Designing a nanobody against a Chitinophaga medium-chain acyl-[acyl-carrier-protein] hydrolase

The nanobody covers a mixed surface on this Chitinophaga hydrolase: a largely helical patch of aromatic side chains with an aspartate among them, a second helical stretch, and an arginine-rich loop. All structures and binding effects described here are computed predictions, not laboratory measurements.

Target sequence: MRINGVQLFIFPHAGGSEVSYVPVEKALLPETVASAICYAGRGRRIREPFQKDMNAMAMDCMSIVREKRKAGLPLVFLGHSLGALIAFETMNYMRRYDMELPELVFFSGRKGPAVAEKKNRSLLSDRELLAHLAIMGGIPDSFLEHPDFLSFYLPIIRNDLRLNDTYCYQQQEPFDIPFVVMNGVEDEHVGTEPALTWKEHTRAACYEEWLEGNHFYFSDTAVFCQTLSRYFSMHFPHLQLPRFKEFI

Starting nanobody: QVQLVETGGGLVQAGGSLRLSCAASGSTLNLMIMGWFRQAPGKEREFVATILLSTGRTYYADSVKGRFTISRDNGKNMVYLQMHSLKPEDTAIYYCAAAYELFFDEEEYYNYWGQGTQVTVSS

The two are predicted to dock like this:
Amino acid sequence: MRINGVQLFIFPHAGGSEVSYVPVEKALLPETVASAICYAGRGRRIREPFQKDMNAMAMDCMSIVREKRKAGLPLVFLGHSLGALIAFETMNYMRRYDMELPELVFFSGRKGPAVAEKKNRSLLSDRELLAHLAIMGGIPDSFLEHPDFLSFYLPIIRNDLRLNDTYCYQQQEPFDIPFVVMNGVEDEHVGTEPALTWKEHTRAACYEEWLEGNHFYFSDTAVFCQTLSRYFSMHFPHLQLPRFKEFI
Amino acid sequence: QVQLVETGGGLVQAGGSLRLSCAASGSTLNLMIMGWFRQAPGKEREFVATILLSTGRTYYADSVKGRFTISRDNGKNMVYLQMHSLKPEDTAIYYCAAAYELFFDEEEYYNYWGQGTQVTVSS
Repeated sequence: MRINGVQLFIFPHAGGSEVSYVPVEKALLPETVASAICYAGRGRRIREPFQKDMNAMAMDCMSIVREKRKAGLPLVFLGHSLGALIAFETMNYMRRYDMELPELVFFSGRKGPAVAEKKNRSLLSDRELLAHLAIMGGIPDSFLEHPDFLSFYLPIIRNDLRLNDTYCYQQQEPFDIPFVVMNGVEDEHVGTEPALTWKEHTRAACYEEWLEGNHFYFSDTAVFCQTLSRYFSMHFPHLQLPRFKEFI
Repeated sequence: QVQLVETGGGLVQAGGSLRLSCAASGSTLNLMIMGWFRQAPGKEREFVATILLSTGRTYYADSVKGRFTISRDNGKNMVYLQMHSLKPEDTAIYYCAAAYELFFDEEEYYNYWGQGTQVTVSS
């Protein structure tokens, strides 16, 4: 039986949502069924409480994957920043519950889960947090000045940073899944050798990609999606991916 | 799922007025904003106006500020765009849009779109 595409789940960064990844999803159509996961407490789930900790978050994401899984398509994950950590822990839960694991995983914008990160970003004052967000480049400056932004988005961002700040890595068996570690060349968050920090968590290949840009380098959607598609073609050569649009 | 249906488009003379309406149906409870975009022939779709459904706060593109007013009904299922002092450059297909987020000035921020209604302003 021919397989005509992949299913991609995208795990957003802190404060991110489905909207942040719509350009990526559009650029990968029709070959890739891509969807960004909506975490509790935002977007269509705004009335749900935040997840208590990383374990609760990973279990919730596992349930979403189970619900939306399309049989017959190869399963792929991509996680960016906090979402890389969430994707990793979701895979741990999926393994524990004997679910089908992804066949390829992209970890973007973060060092591996065993590397200690600076803590207490969730405890910064509103002013300090806004200054940090402005430097990272993930939110348009025009929105940082809107009167509703602080009261609405800062609690979401602060909660997401709390999940990262309180995360305690526990050693687990490496996966047998190829990893692709992708980062922006100007992203000071990831250091010089992020792929080495991910390599210990898989017995399969661990690839490294550096693209132009900062922590939010995937905003250059064309280059980002071309890189993803190259790995899809490399890893799923039996698929008849259409010679496809080089645009949009 | 949310469906959006625009009404009220048509032909009008320069200096005239039109009122566009957008009816939202389906799972509308968690929508945060509704707004209007427009696309003139040969141009990209551009932001016109948005309203925050919880507070009624409004935002406008500079090109329409002072001439257009976005409003909503109390039920939050209807949004209106009142257009005054229309100019030939306002000629476009006007689209209603809705989103779960507060970001409002790019089309990528919106989850649902109507089919569009034609507004033609004759000189």

Numbering is sequential along each chain, with no antibody scheme applied, and residues belong to the binder unless marked as the target's. Of the three binding loops, CDR1 starts against target R44, I46, R47 and F152, and CDR2 against target H146 and D148. CDR3 reaches target S17, V19, G43 and R44, along with the aromatic patch of target F143, F149, F152 and Y153.

1. Problem: Does Y59→F in CDR2 affect how the nanobody binds the target? Solution: It seems to: predicted binding improves over the starting design. Both rings rest against target H146, so the contacts do not explain the gain. The swap removes only a hydroxyl, which this site apparently does not need. F59 is carried forward.

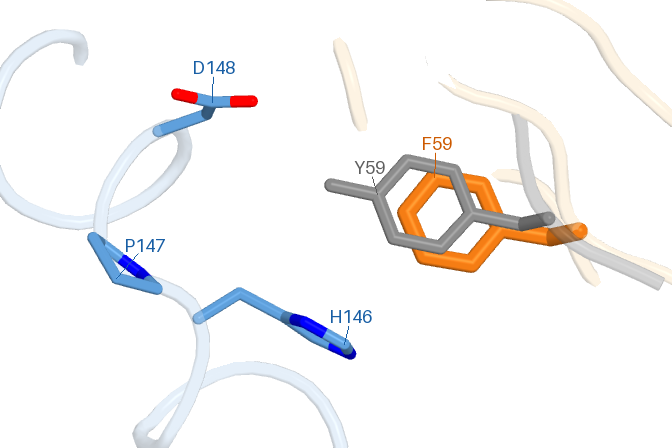
Y59→F near target H146, P147 and D148, with the old side chain gray, the new one orange and target residues blue. These views use one predicted model apiece and draw its polar contacts as dashes; the text follows the consensus of the predictions, so the two can differ.

2. Problem: Does M32→Q/L52→I/F103→L, one swap in each loop, give better affinity than the best design so far? Solution: Yes, predicted affinity is better. Q32 keeps the contact with target F152, and I52 the one with target D148. L103 still meets target F143 and F149 but leaves target Y153, while L102 and F104 now reach target F149. The smaller leucine may let its neighbours settle closer, though this mutant cannot single out one swap. All three are kept.

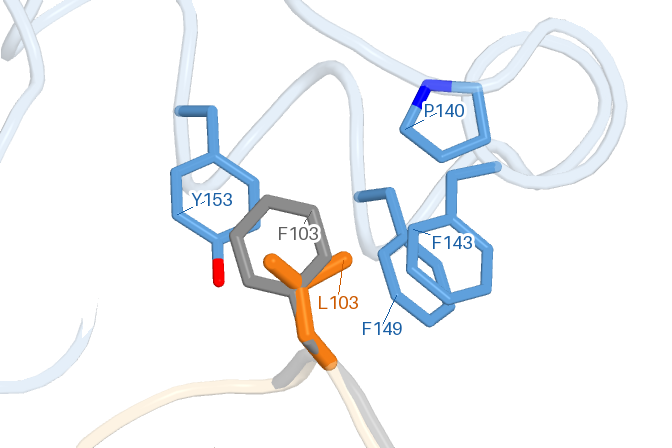
F103→L beside target P140, F143, F149 and Y153.

3. Problem: Does E101→D in CDR3 retain, exceed or fall short of the binding of the best design so far? Solution: It is predicted to retain it. The shorter aspartate still hydrogen-bonds to target S17 and Y153 and touches target V19, and it also lies against that tyrosine. Either length of acidic side chain seems able to reach the two target residues. E101 stays.

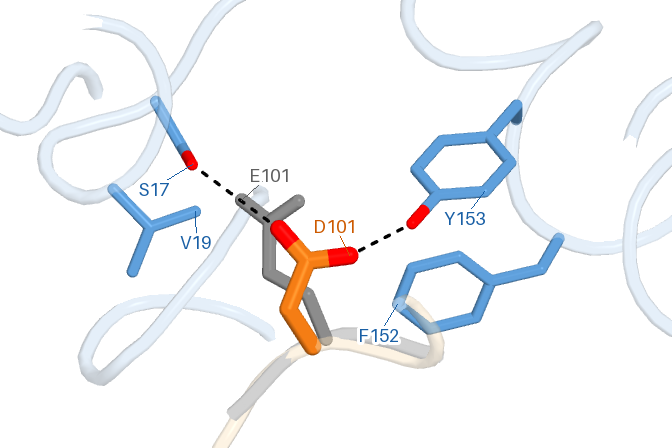
E101→D among target S17, V19, F152 and Y153.

4. Problem: Does L103→V in CDR3 do anything to binding at all? Solution: Yes, it weakens predicted binding. Leucine lies against target F143 and F149, whereas valine meets target V19 instead. Further along the loop, E108 gains a backbone hydrogen bond with target K26, and Y109 leans on target V19 and V22, but Y112 loses its bond to target R44. Valine is probably too short for the aromatic patch, letting the loop shift. L103 stays.

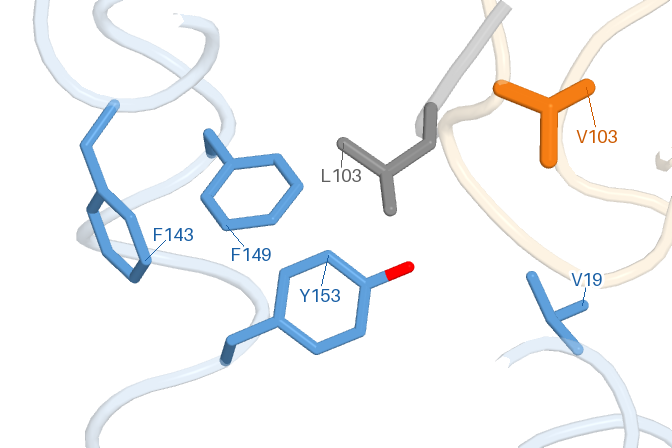
L103→V with target V19, F143, F149 and Y153.

5. Problem: Does N30→A in CDR1 affect binding? Solution: It doesn't appear to: the prediction is about the same. Asparagine hydrogen-bonds to target R47 and the backbone of target R44, and sits against target I46 and R47. Alanine only grazes this loop. E101 also loses target V19, and Y112 its bond to target R44. These losses do not explain the level outcome, though exposed hydrogen bonds often add little because water can replace them. N30 stays.

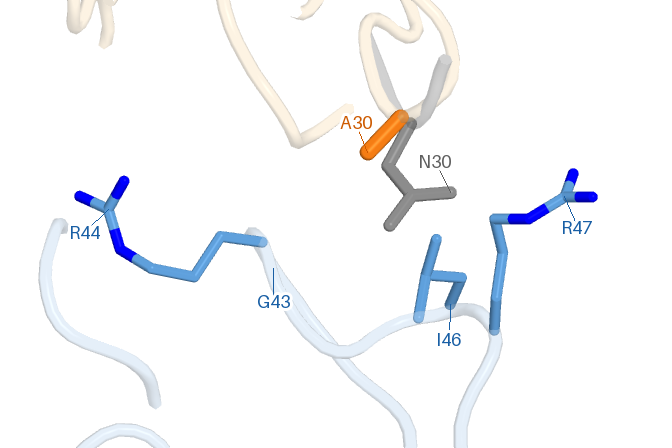
N30→A beside target G43, R44, I46 and R47.

6. Problem: Does I52→R/T55→H/Y109→L give better affinity than the best design so far? Solution: No, predicted affinity is far poorer, and the mutant cannot be placed reliably on the target. Beforehand, I52 in CDR2 rests on target D148, T55 skims that residue, and Y109 in CDR3 brushes target V19. Two larger side chains may crowd the aspartate despite arginine's complementary charge, but no swap is tested alone. None is kept.

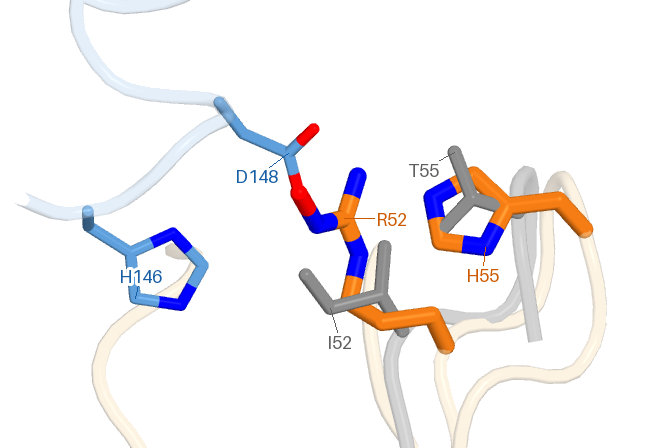
I52→R/T55→H near target H146 and D148.

7. Problem: Does the CDR3 mutant Y100→N/L103→F/E107→A match, exceed or fall short of the best design so far? Solution: Its predicted binding falls far short, with no dependable bound structure. Before the swaps, Y100 lies on target G43 and R44, L103 meets target F143 and F149, and E107 has no lasting partner. The starting design accommodates F103, so suspicion leans toward losing the Y100 ring, without proof. The mutant is dropped.

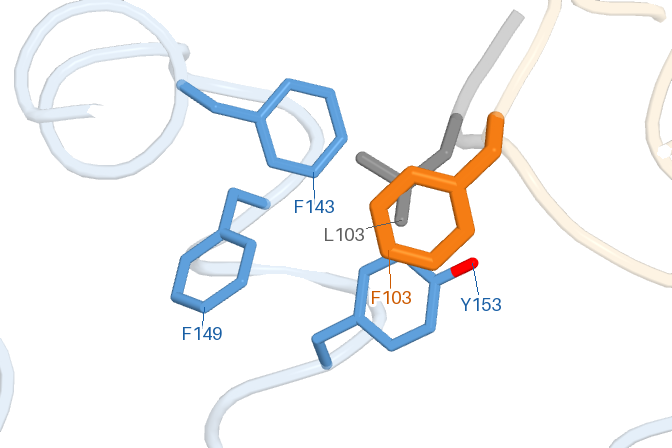
L103→F with target F143, F149 and Y153.

8. Problem: Does L29→F/R57→K/E101→K do anything to binding? Solution: Yes, it greatly weakens predicted binding and leaves the binder's placement uncertain. The swaps touch all three loops: L29 holds target R47, R57 forms a salt bridge with target D148, and E101 hydrogen-bonds to target S17 and Y153. Lysine cannot accept hydrogen bonds as glutamate does, making the charge reversal a plausible cause, although the other swaps may contribute. None is kept.

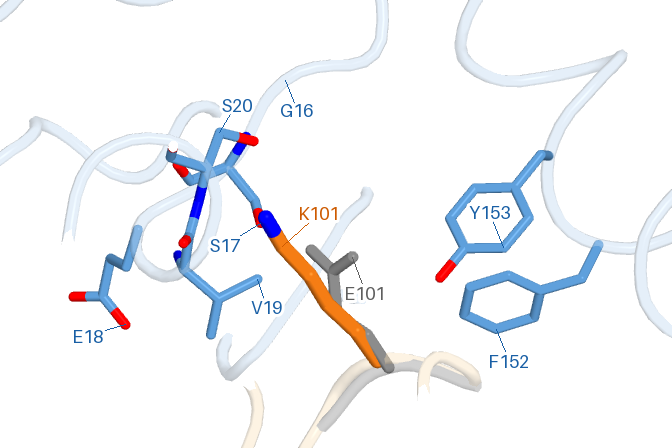
E101→K, laid onto the earlier design's pose, near target S17, E18, V19 and Y153.

9. Problem: Does Y100→L alone affect binding? Solution: It seems to: predicted binding weakens sharply, and no trustworthy complex emerges. This CDR3 tyrosine covers target G43 and R44. A flat ring can lie over glycine's exposed backbone and alongside an arginine, a fit that branched leucine probably cannot copy. Hydrophobic bulk alone appears insufficient, and Y100 stays.

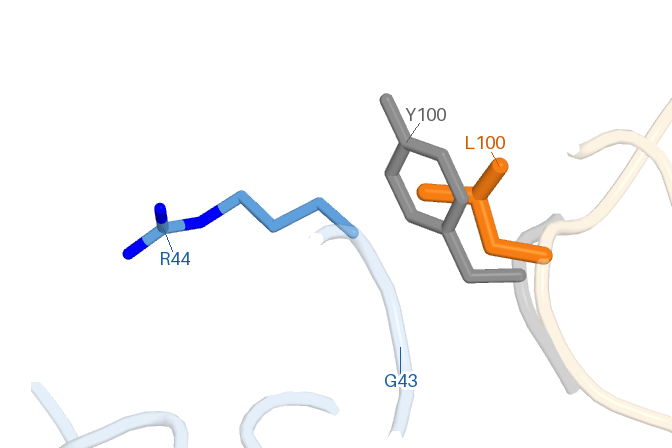
Y100→L beside target G43 and R44.

10. Problem: Does E106→K in CDR3 give better affinity than the best design so far? Solution: Yes, computed affinity is better. Neither side chain has a steady contact with the target, but L103 now reaches target Y153. The benefit may be indirect, through the loop's shape or overall charge. K106 is carried forward.

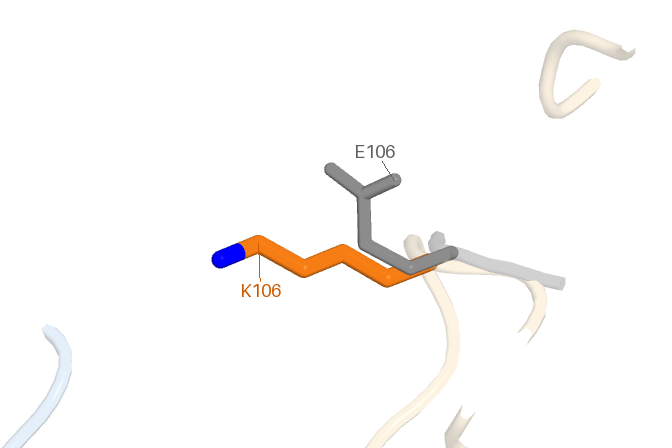
E106→K, with no target residue close enough to draw.

11. Problem: Does L29→Y/N30→Y/R57→V retain, exceed or fall short of the binding of the best design so far? Solution: It is predicted to fall short. In CDR1, Y29 still meets target R47, but Y30 trades asparagine's hydrogen bonds for simple contact with target R44. In CDR2, valine gives up the salt bridge to target D148. L103 also loses target Y153, while Y100 gains a hydrogen bond to target E18. Since N30→A is tolerated, the missing salt bridge or the added bulk is a likelier cost than the lost N30 bonds. The mutant is dropped.

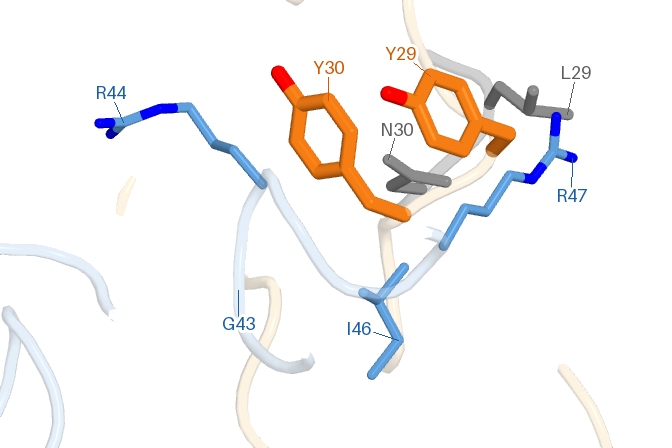
L29→Y/N30→Y along target G43, R44, I46 and R47.

12. Problem: Does Q32→M, restoring the original CDR1 residue, do anything to binding? Solution: Yes, it weakens modelled binding. Both side chains touch target F152, so the contacts offer no explanation. The reversal does isolate one swap from mutant 2, suggesting that glutamine's polar amide suits this spot better than methionine's thioether. Q32 stays.

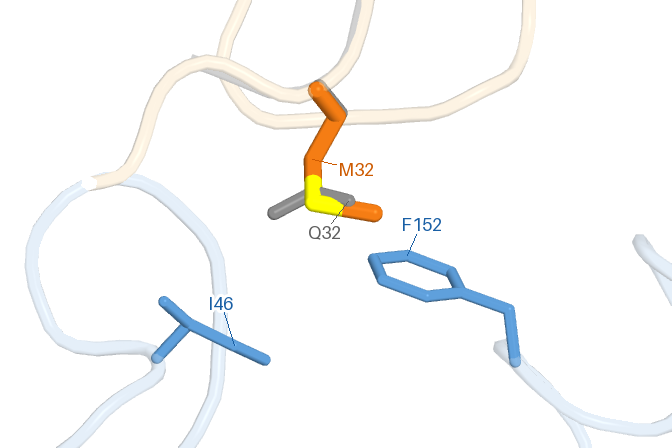
Q32→M near target I46 and F152.

13. Problem: Does Q32→I/L102→W/L103→W affect binding? Solution: It seems to: predicted binding becomes much weaker. In CDR1, position 32 leaves target F152 for target I46. The CDR3 tryptophans spread further than the leucines, W102 adding target F143 and H146, and W103 adding target I139. Yet both positions lose their backbone hydrogen bonds to target Y153, as does the hydrogen-bonding partner at E101, and F59 and F104 lose target F149. The large rings may gain surface at the expense of fit, though I32 could share the blame. None is kept.

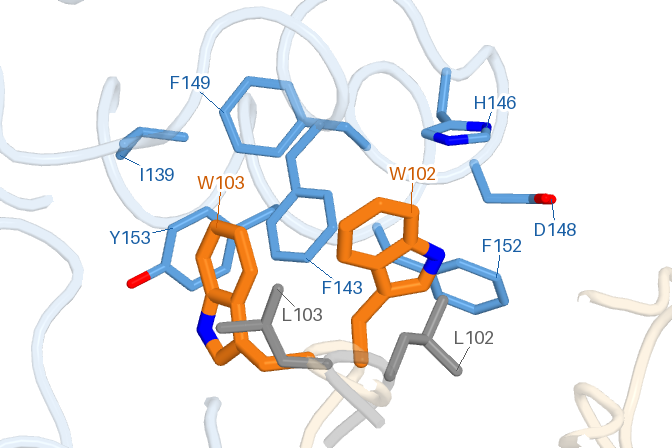
L102→W/L103→W among target I139, F143, F149, F152 and Y153.

14. Problem: Does S54→R in CDR2 give better affinity than the best design so far? Solution: No, expected affinity is about equal. Neither residue makes lasting contact with the target, so the arginine probably points into solvent, where its size and charge matter little. S54 stays.

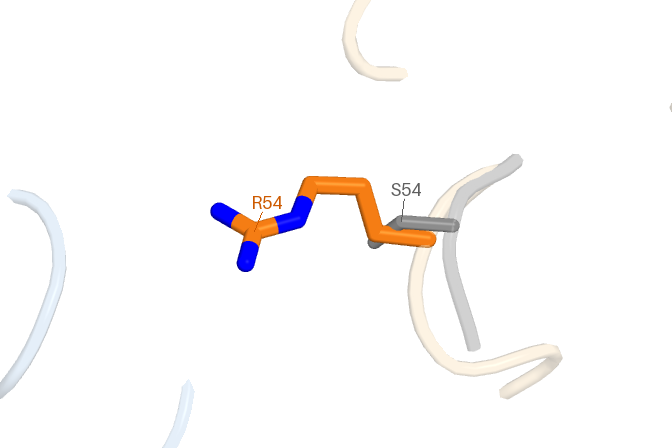
S54→R, with no target residue near enough to show.

15. Problem: Does T55→S/E101→D/E108→Y match, exceed or fall short of the best design so far? Solution: It exceeds it in predicted binding. S55 in CDR2 makes a hydrogen bond to target D148 that threonine lacks, and R57 now also presses against that aspartate. In CDR3, D101 keeps the bonds to target S17 and Y153, and Y108 takes over glutamate's contact with target V22 and P23, a nonpolar surface that should suit a ring. L29 gains a backbone bond with target R47, while L103 leaves target Y153. E101→D alone is neutral in mutant 3, which points tentatively to the other swaps. All three are kept.

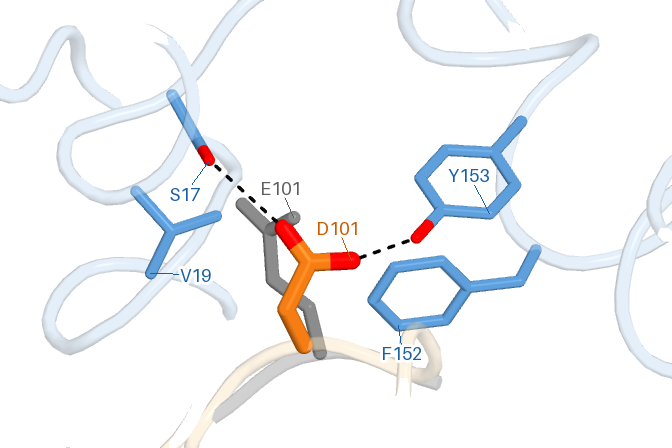
E101→D beside target S17, V19, F152 and Y153.

16. Problem: Does Q32→W/I52→D/R57→H do anything to binding at all? Solution: Yes, predicted binding is far weaker, with no reliable arrangement of the two proteins. In CDR2, I52 and R57 both lie against target D148 beforehand. The mutant puts a negative charge beside that aspartate and replaces its salt-bridge partner with a mostly neutral histidine. Repulsion is plausible, as is crowding of target F152 by W32 in CDR1. The mutant is dropped.

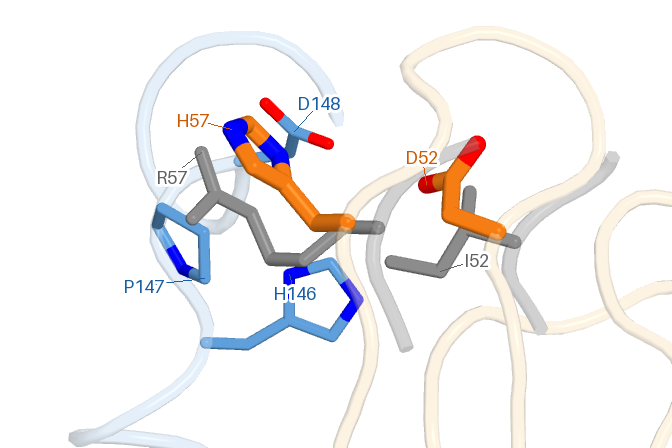
I52→D/R57→H near target H146, P147 and D148.

17. Problem: Does N30→Q/Y100→F/N111→D affect binding? Solution: It seems to: computed binding weakens greatly, and the bound position becomes uncertain. All three original residues adjoin target R44: N30 in CDR1 bonds to its backbone, while in CDR3 Y100 rests on it and N111 grazes it and target E18. Each swap is chemically modest, but together they may upset the fit to this loop. The Y100 hydroxyl could matter, though it is not tested alone. None is kept.

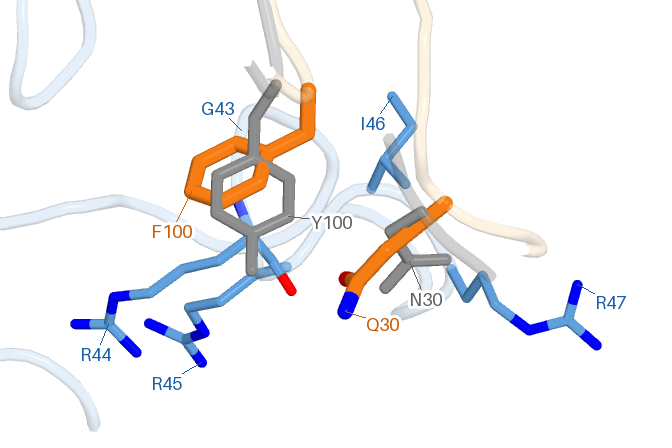
N30→Q/Y100→F along target G43, R44, R45, I46 and R47.

The best design overall is mutant 15, which carries M32→Q/L52→I/T55→S/Y59→F/E101→D/F103→L/E106→K/E108→Y. It is predicted to bind far better than the start, with moderate confidence in the modelled interface.

Final nanobody: QVQLVETGGGLVQAGGSLRLSCAASGSTLNLQIMGWFRQAPGKEREFVATIILSSGRTFYADSVKGRFTISRDNGKNMVYLQMHSLKPEDTAIYYCAAAYDLLFDKEYYYNYWGQGTQVTVSS

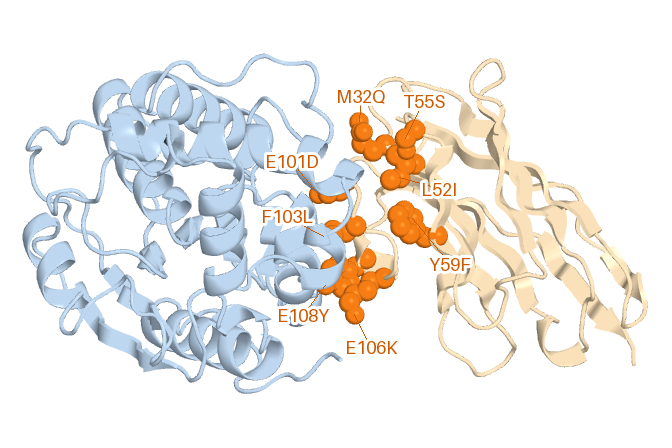
The final complex, with the target pale blue, the binder pale orange and side chains that differ from the start as orange spheres.

Against this target, the predictions favor a CDR3 that combines a ring, an acid and a hydrophobic run. Y100 covers target G43 and R44, aspartate or glutamate at 101 bonds to target S17 and Y153, and L102, L103 and F104 fit the aromatic patch. Lysine is preferred to glutamate at 106 despite having no steady partner, and the best design lays Y108 over target V22 and P23.

Around that core, they favor Q32 against target F152, F59 against target H146, and a CDR2 that surrounds target D148 with nonpolar I52, hydrogen-bonding S55 and positively charged R57. L29 and N30 meet the target's arginine-rich loop, although 30 tolerates alanine, just as 54 tolerates arginine.

Single swaps argue against leucine at 100, valine at 103 and methionine at 32. With less certainty, because the swaps come in groups, the predictions also discourage a positive charge at 101, tryptophans at 102 and 103, a charged residue at 52, and giving up the arginine at 57.